# A minibinder at the surface of a PilZ domain

The starting design is a helical minibinder of 64 residues that sits against the loops and strands of a PilZ domain-containing protein from Bacillaceae.

Target sequence: MRYNRNESFRYQLTDFIDATFTVKVDEATLSRKGHAFINNISPNGLRFRTEYDLPADDTRLLLQLQFHLNRREIVMPGHISWKEKIGNQYEYGFEGTGNKEAKQQIIRGLKELSRIENKETP

Starting binder: QNFFSENFGGDIPYISRFLDALKDGFENGESLEKIRKAAEEIMSKMKTSAAKKYARQLINFLFN

Computed backbone of the complex, before any changes:
Amino acid sequence: MRYNRNESFRYQLTDFIDATFTVKVDEATLSRKGHAFINNISPNGLRFRTEYDLPADDTRLLLQLQFHLNRREIVMPGHISWKEKIGNQYEYGFEGTGNKEAKQQIIRGLKELSRIENKETP
Amino acid sequence: QNFFSENFGGDIPYISRFLDALKDGFENGESLEKIRKAAEEIMSKMKTSAAKKYARQLINFLFN
Repeated sequence: MRYNRNESFRYQLTDFIDATFTVKVDEATLSRKGHAFINNISPNGLRFRTEYDLPADDTRLLLQLQFHLNRREIVMPGHISWKEKIGNQYEYGFEGTGNKEAKQQIIRGLKELSRIENKETP
Repeated sequence: QNFFSENFGGDIPYISRFLDALKDGFENGESLEKIRKAAEEIMSKMKTSAAKKYARQLINFLFN
């Protein structure tokens, strides 16, 4: 099943994107990596699912997500803005805190992904 | 709005110490066992269920 890119820049994915994340306190990485699946993404944030029960209400905790849009590696820093338990997993809203250049990398990745999906759609 | 300090009451200093212990432990390359013990000691001094839940969530992610 294919999902055409809508006209807003928030992009609903046809398949989840595999991601990893780390947790940071200030600038220190607390060196455990977690696995996540992204199901909705924009240059300003995303929605992800993971098995891990994480605190949602602390601005001192930052997450750094790593994933690919097509072949482009993206690193998105940010914080959890909301949390919902879904079965044995958790879904999180994630607000990106990246600078302008980081957001442009996400925009480029989304455009590249949209071009590939459009070429594959009859 | 959901504020961190409103949920933790008098435990706010313990949350700060907990996060500092994690930060310092990972920055200094301490063993995971030592970092976990320091964090759990601070968690044991917390009185609110919200602060204990916060600390337990991080401990579970980092060490289990």

All structures here are computer models, and every effect on binding is predicted from them rather than measured.

Helices 2 and 4 of the binder form most of the interface. Along helix 2, L19, L22, K23, F26 and E27 cover the target stretch from V25 to S31, while D20 pairs with target R60. On helix 4, Y54, Q57 and L58 gather around target P55, L62 meets target L30, and F61 settles among target residues including F21, V23, Y52 and L54. From helix 1, F4 reaches target D58 in an acidic loop.

Each round makes one or more replacements in the binder and is compared with the working design, the best one so far.

## The charged loops

Round 1 makes K23F, which ranks far worse. The lysine lies along target V25, D26 and A28 and forms a salt bridge with D26. With phenylalanine, the binder cannot be placed reliably, so there are no new contacts to interpret. A rigid ring may fit this loop less well than a slender, flexible chain.

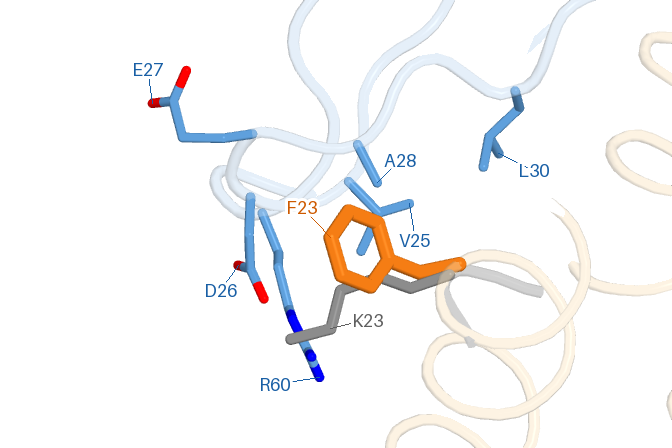
K23F is overlaid on the earlier pose near target V25, D26 and A28, with the old side chain gray, the new one orange and target residues blue. Only one of the repeated predictions is pictured each time, with dashes for its possible hydrogen bonds; the description keeps to bonds found in a majority of the models.

In round 2, F3K/N7K ranks better and becomes the working design. Binder N7 only grazes target D57, whereas K7 forms a salt bridge with it. Position 3 has no consistent partner before or after. Added positive charge plausibly suits the acidic loop, although this round cannot divide the credit between the lysines.

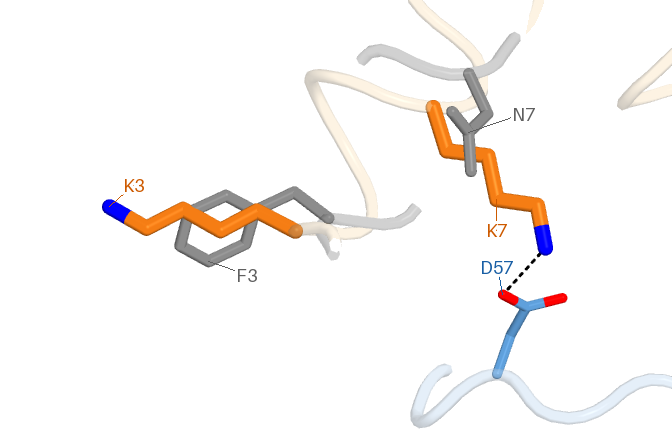
F3K/N7K is shown beside target D57.

Round 3 tries D20R/Q57H, and the pair ranks far worse. Binder D20 has a salt bridge with target R60, while the arginine, which shares R60's charge, finds no lasting contact. Binder H57 keeps the hydrogen bond to target D53 but leaves target P55. Elsewhere, binder S16 gains a hydrogen bond to target R60, and binder K23 loses its bridge to target D26. The charge reversal is a reasonable suspect, but it is not tested alone.

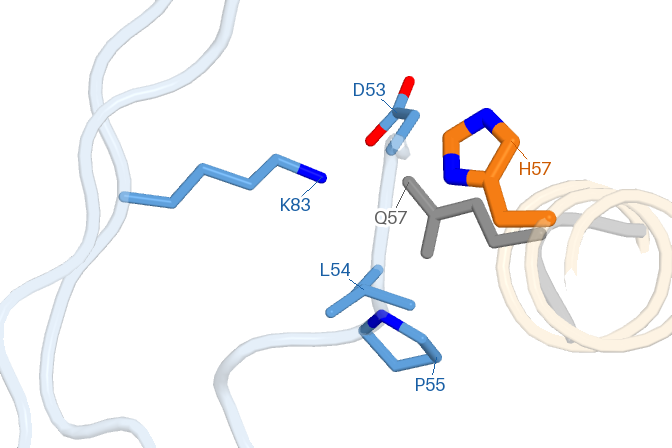
Q57H is shown with target D53, L54, P55 and K83.

K23H/L58R, in round 4, also ranks far worse. In the working design, K23 lines the loop around target D26, and L58 rests on target P55 and L61. The variant yields no dependable arrangement. Histidine lacks lysine's reach and most of its charge, and arginine brings a charge to a nonpolar patch, so either could be responsible.

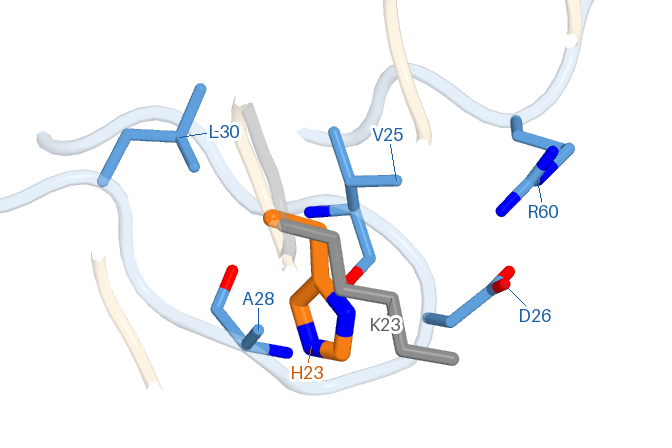
K23H is overlaid on the earlier pose near target V25, D26 and A28.

## Aromatic side chains and their neighbours

Round 5 introduces F4Y, which ranks better and is carried forward with the two lysines. The phenylalanine at this stage touches target D57 and T59, and the tyrosine lies against target D58 and T59. A ring with a hydroxyl may be more at home on this polar loop, but no new hydrogen bond appears to account for the gain.

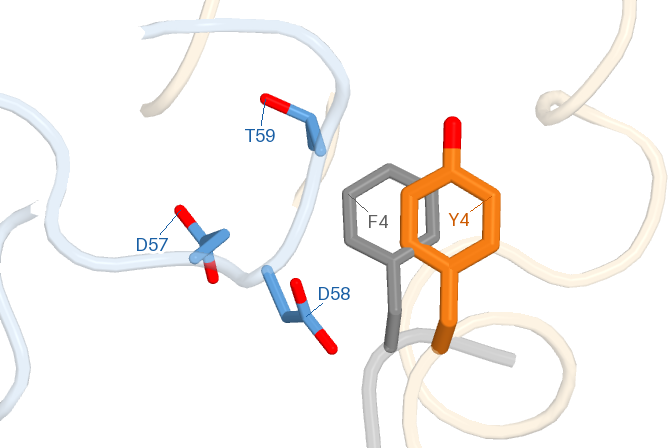
F4Y is shown with target D57, D58 and T59.

With F26Q/F61P, round 6 ranks far worse. Binder F26 covers target L30 and S31. Binder F61 has the broadest footprint in the design, touching target F21, V23, R32, K33, G34, Y52 and L54, with a backbone hydrogen bond to R32. Without the two rings, the model gives no trustworthy placement. Lost hydrophobic packing is a likely reason, and proline, which has no backbone NH, may also disturb helix 4.

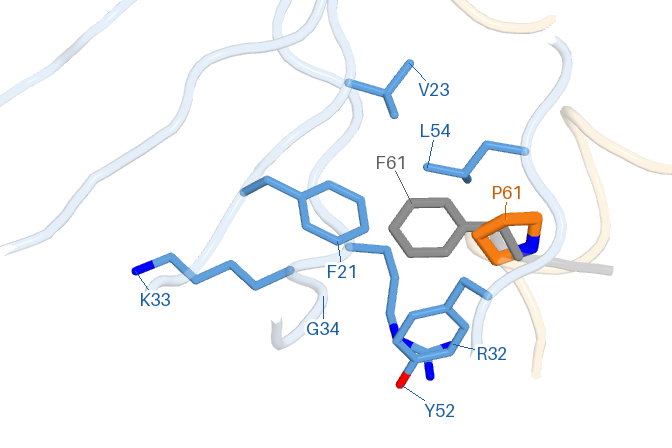
F61P is overlaid on the earlier pose among target F21, V23, R32, Y52 and L54.

Round 7 combines Y54H/L62A and ranks better, so both join the working design. Binder Y54 rests on target P55 and hydrogen-bonds to target T59, while the histidine stays on P55 and bonds to target D58. Binder L62 presses on target L30, but the alanine only brushes L30 and R32.

The neighbours adjust too. Binder F61 gains target L30 and gives up target K33, and binder L22 moves from target L30 to V25. The smaller residue at 62 may allow this repacking. Binder K23 loses its salt bridge to target D26, so that bridge alone is unlikely to explain the value of the lysine.

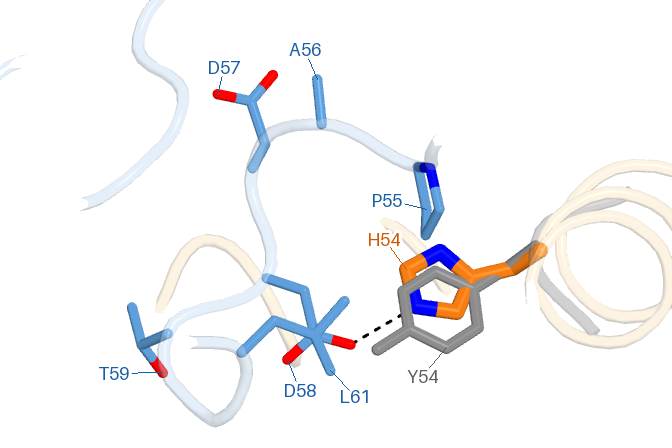
Y54H is shown with target P55, D57, D58 and T59.

## Helix 4 and the surrounding surface

In round 8, S16Y/Q57A ranks about the same, and the working design stands. Serine and tyrosine at binder position 16 both merely skim target R60, so the larger ring adds little. Binder Q57 hydrogen-bonds to target D53 and lies along D53, L54 and P55. Alanine keeps only the packing with D53 and L54. Binder E27 also slips off target A28.

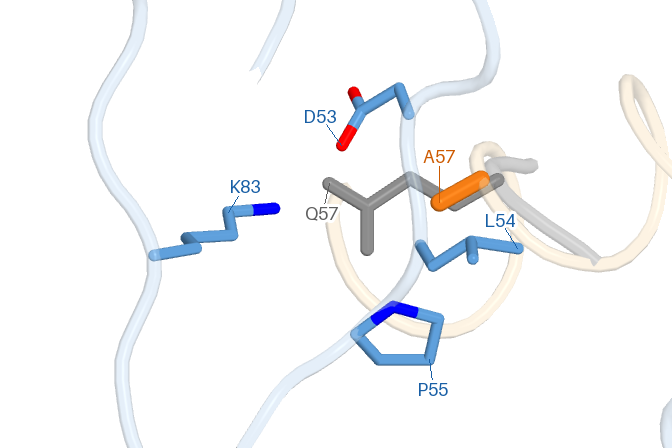
Q57A is shown with target D53, L54, P55 and K83.

Round 9 tests Q57A alone, and it ranks level with the working design. The hydrogen bond to target D53 and the contact with target P55 again disappear, at no evident cost. A hydrogen bond can be worth little when water can satisfy both partners instead, which may be the case here. The working design keeps Q57.

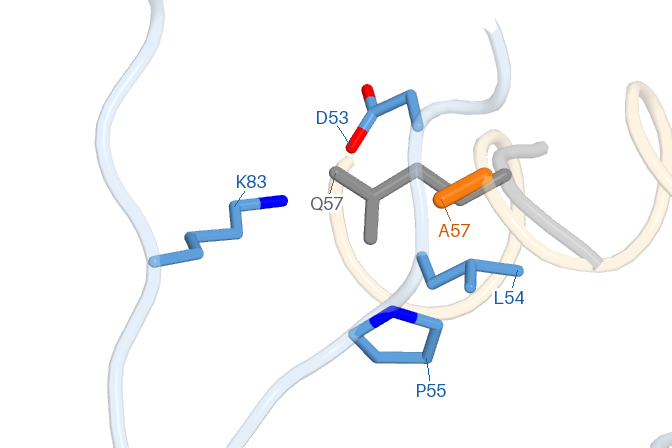
Q57A appears beside target D53, L54 and P55.

Q57A/A62L ranks worse in round 10. Binder A57 behaves as before, and the restored leucine again leans on target L30. Much of the earlier repacking reverses: binder F61 loses target L30, and binder L22 returns from target V25 to L30. Binder N64 loses a backbone hydrogen bond to target R32, though binder K23 regains its bridge to target D26. Since Q57A alone is neutral, the leucine is the likely cause, perhaps because it keeps the F61 ring away from target L30.

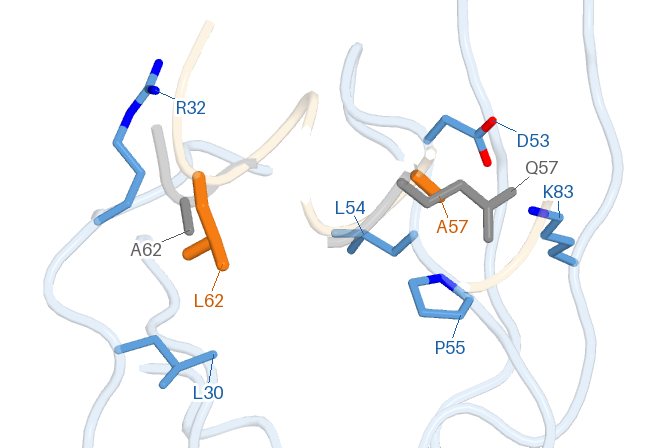
Q57A/A62L is shown with target L30, R32, D53, L54 and P55.

Round 11, K34S/Q57A, leaves the ranking essentially unchanged and is not kept. Binder position 34 lies on helix 3, where neither lysine nor serine engages the target. Binder A57 lies along target D53, L54 and P55 without the glutamine's hydrogen bond.

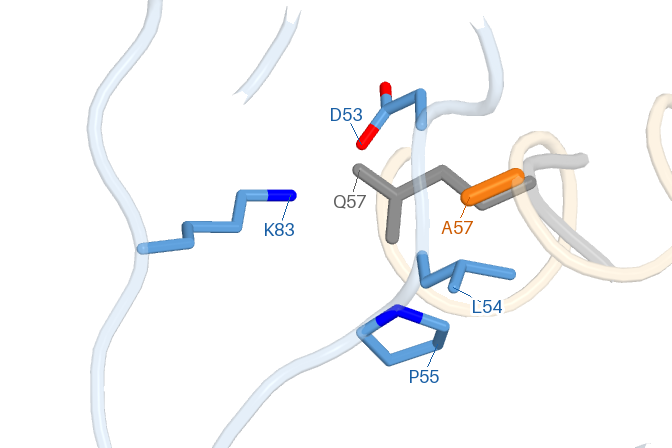
Q57A is drawn against target D53, L54, P55 and K83.

## Helix 2 beside target V25 and R60

Round 12 makes L19Y, which ranks worse. The leucine fits against target V25 and R60. Tyrosine keeps both, reaches target D58 and L61, and adds a hydrogen bond to D58. These extra contacts do not explain the drop. One possibility is that the site prefers a compact, nonpolar side chain and takes a large, polar-tipped ring only at a cost.

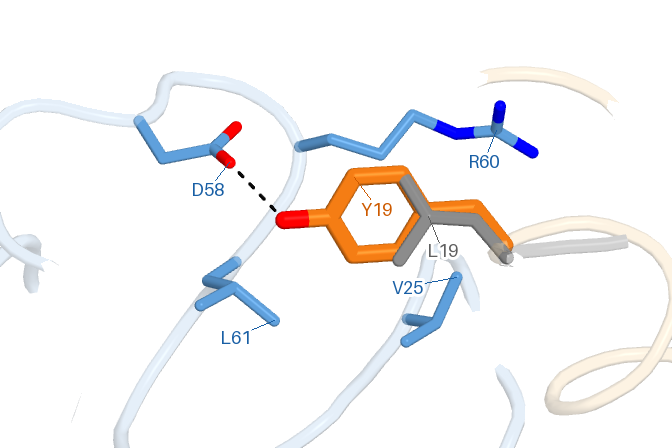
L19Y is shown with target V25, D58, R60 and L61.

## Position 57 and the binder's periphery

In round 13, E33A/Q57A ranks about even with the working design, which stays in place. Binder position 33, on helix 3, has no regular target partner as glutamate or alanine. Binder A57 touches target D53 and P55, giving up target L54 and the hydrogen bond to D53.

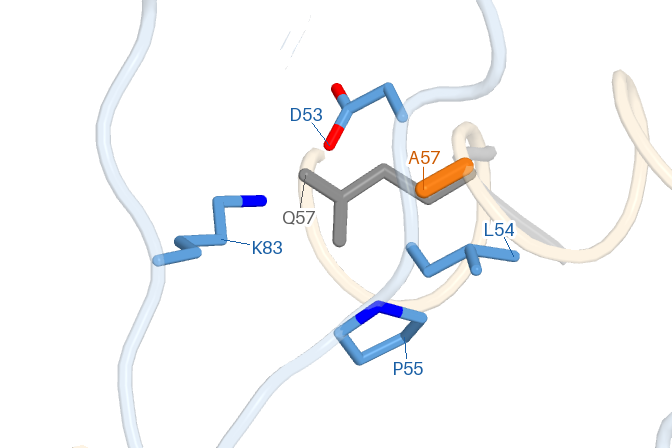
Q57A is seen next to target D53, L54 and P55.

Round 14 pairs K3F/Q57A, with no real change in rank, and neither is adopted. In the current working design, K3 forms a salt bridge with target D57, and phenylalanine exchanges it for packing on the same residue. Binder A57 retains the contacts with target D53, L54 and P55 but not the hydrogen bond. Both polar interactions appear dispensable.

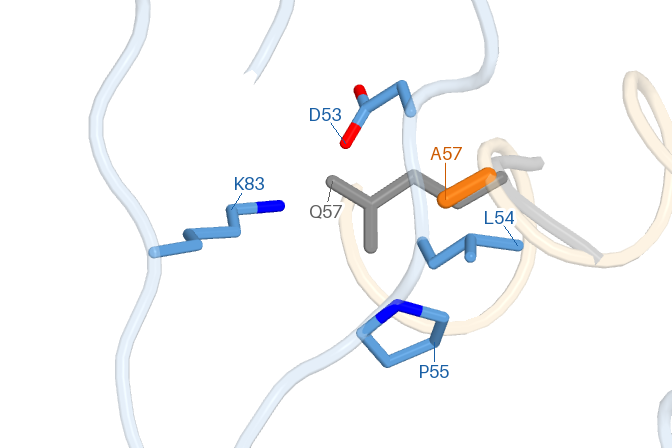
Q57A is shown near target D53, L54, P55 and K83.

Q1N/Q57A likewise ranks about the same in round 15 and is set aside. The binder's first residue sits in a loop and makes no sustained contact as either amide. Binder A57 once more covers target D53, L54 and P55, lacking only the glutamine's bond to D53.

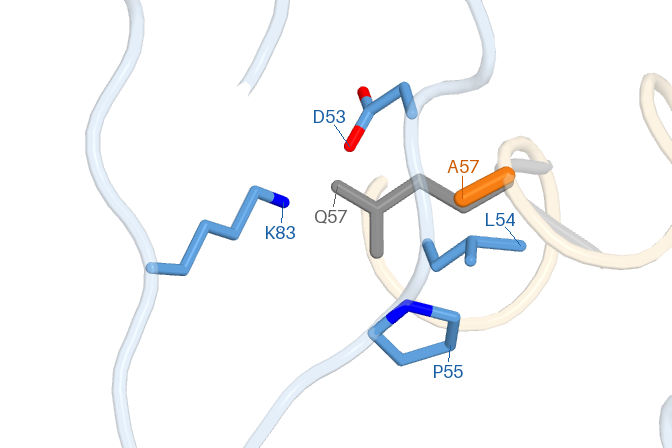
Q57A is drawn with target D53, L54 and P55.

## Around target D57 and D58

Round 16 isolates K3F, which ranks on a par with the working design, so K3 stays. The salt bridge to target D57 again gives way to packing. Because this undoes half of round 2 without a penalty, N7K is the more probable source of that gain, although the binder has changed elsewhere in the meantime.

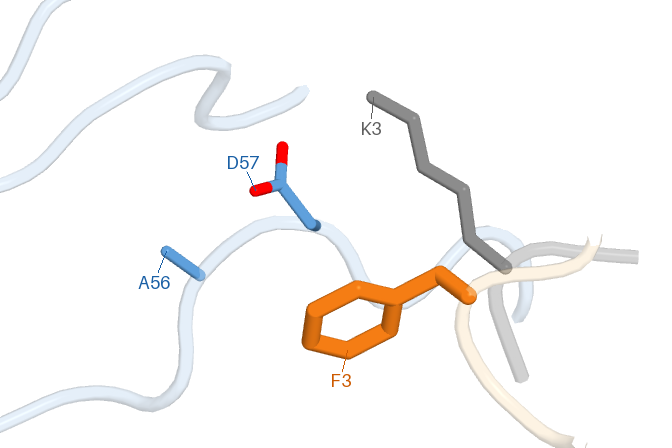
K3F is shown with target A56 and D57.

In round 17, L19E ranks far worse. Glutamate gains a salt bridge with target R60, but it loses the leucine's contact with target V25 and puts a negative charge near target D58. Binder L22 also comes away from V25. Lost hydrophobic packing and charge repulsion probably outweigh the new ion pair. Together with L19Y, this suggests that position 19 needs a nonpolar side chain of moderate size, even with a charged partner within reach.

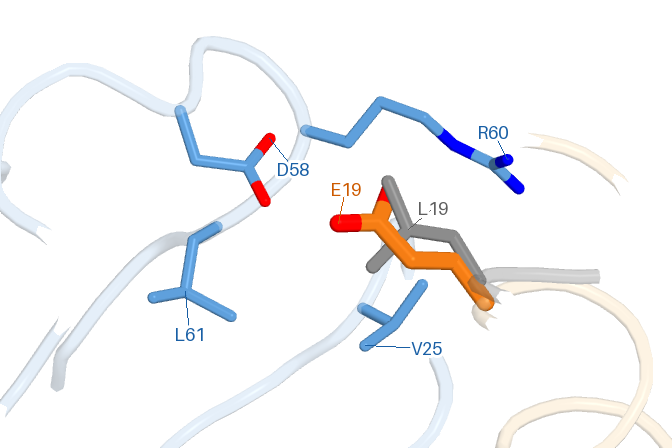
L19E is shown with target V25, D58, R60 and L61.

Round 18 makes H54Y/Q57S, which ranks about the same and is not carried forward. Tyrosine does what histidine does here, resting on target P55 and D58 and hydrogen-bonding to D58. Serine at binder position 57 touches only target D53, without the hydrogen bond. Unless the two replacements offset each other, either ring serves at position 54. Taken with round 10, this points to L62A as the main contributor in round 7.

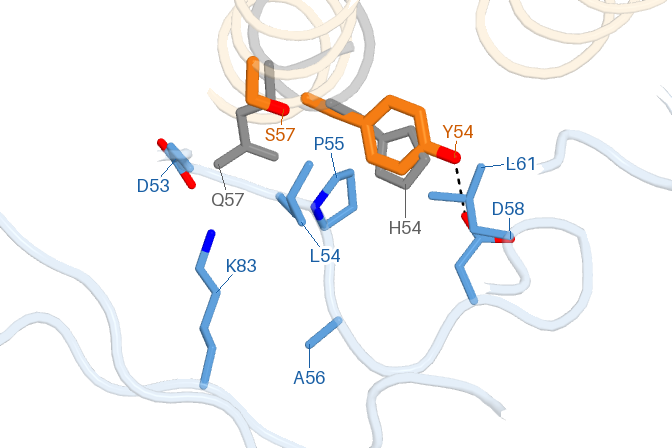
H54Y/Q57S is shown with target D53, L54, P55 and D58.

## The whole interface

The best design overall carries F3K/F4Y/N7K/Y54H/L62A. It ranks far better than the start, and its interface is predicted with confidence.

Final binder: QNKYSEKFGGDIPYISRFLDALKDGFENGESLEKIRKAAEEIMSKMKTSAAKKHARQLINFAFN

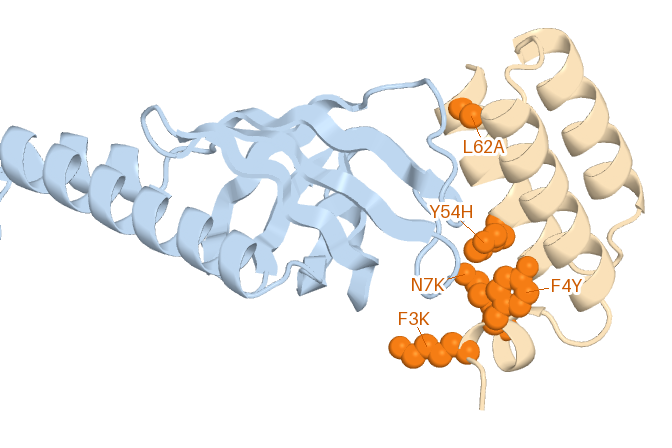
The final complex shows the target in pale blue and the binder in pale orange, with side chains that differ from the start as orange spheres.

The predictions favor a binder with a hydrophobic centre. Binder F61 fills the site lined by target F21, V23, L30, Y52 and L54. Around it, binder L58 covers target P55 and L61, binder F26 covers target L30 and S31, and binder L19 and L22 meet target V25. Leucine is preferred to tyrosine or glutamate at 19, and alanine to leucine at 62, apparently because it leaves room for F61. The evidence for positions 26, 58 and 61 comes from their contacts and from paired replacements only.

Around this centre, the predictions favor lysine at binder position 23 and aspartate at 20, opposite target R60. Toward the acidic loop, they favor tyrosine at 4, a hydrogen-bonding ring at 54, and probably lysine at 7, which in the final model bonds to the backbone of target A56. Binder positions 1, 3, 16, 33 and 34 tolerate the alternatives tried, and 57 accepts alanine or serine.

The changes to avoid, by the same predictions, are a ring at 23, bulk or charge at 19, and a return to leucine at 62. Arginine at 20 or 58, glutamine at 26 and proline at 61 are also suspect, each having appeared in a pair that ranks far worse. On this surface, an added hydrogen bond or salt bridge is not expected to strengthen binding if it disturbs the nonpolar fit.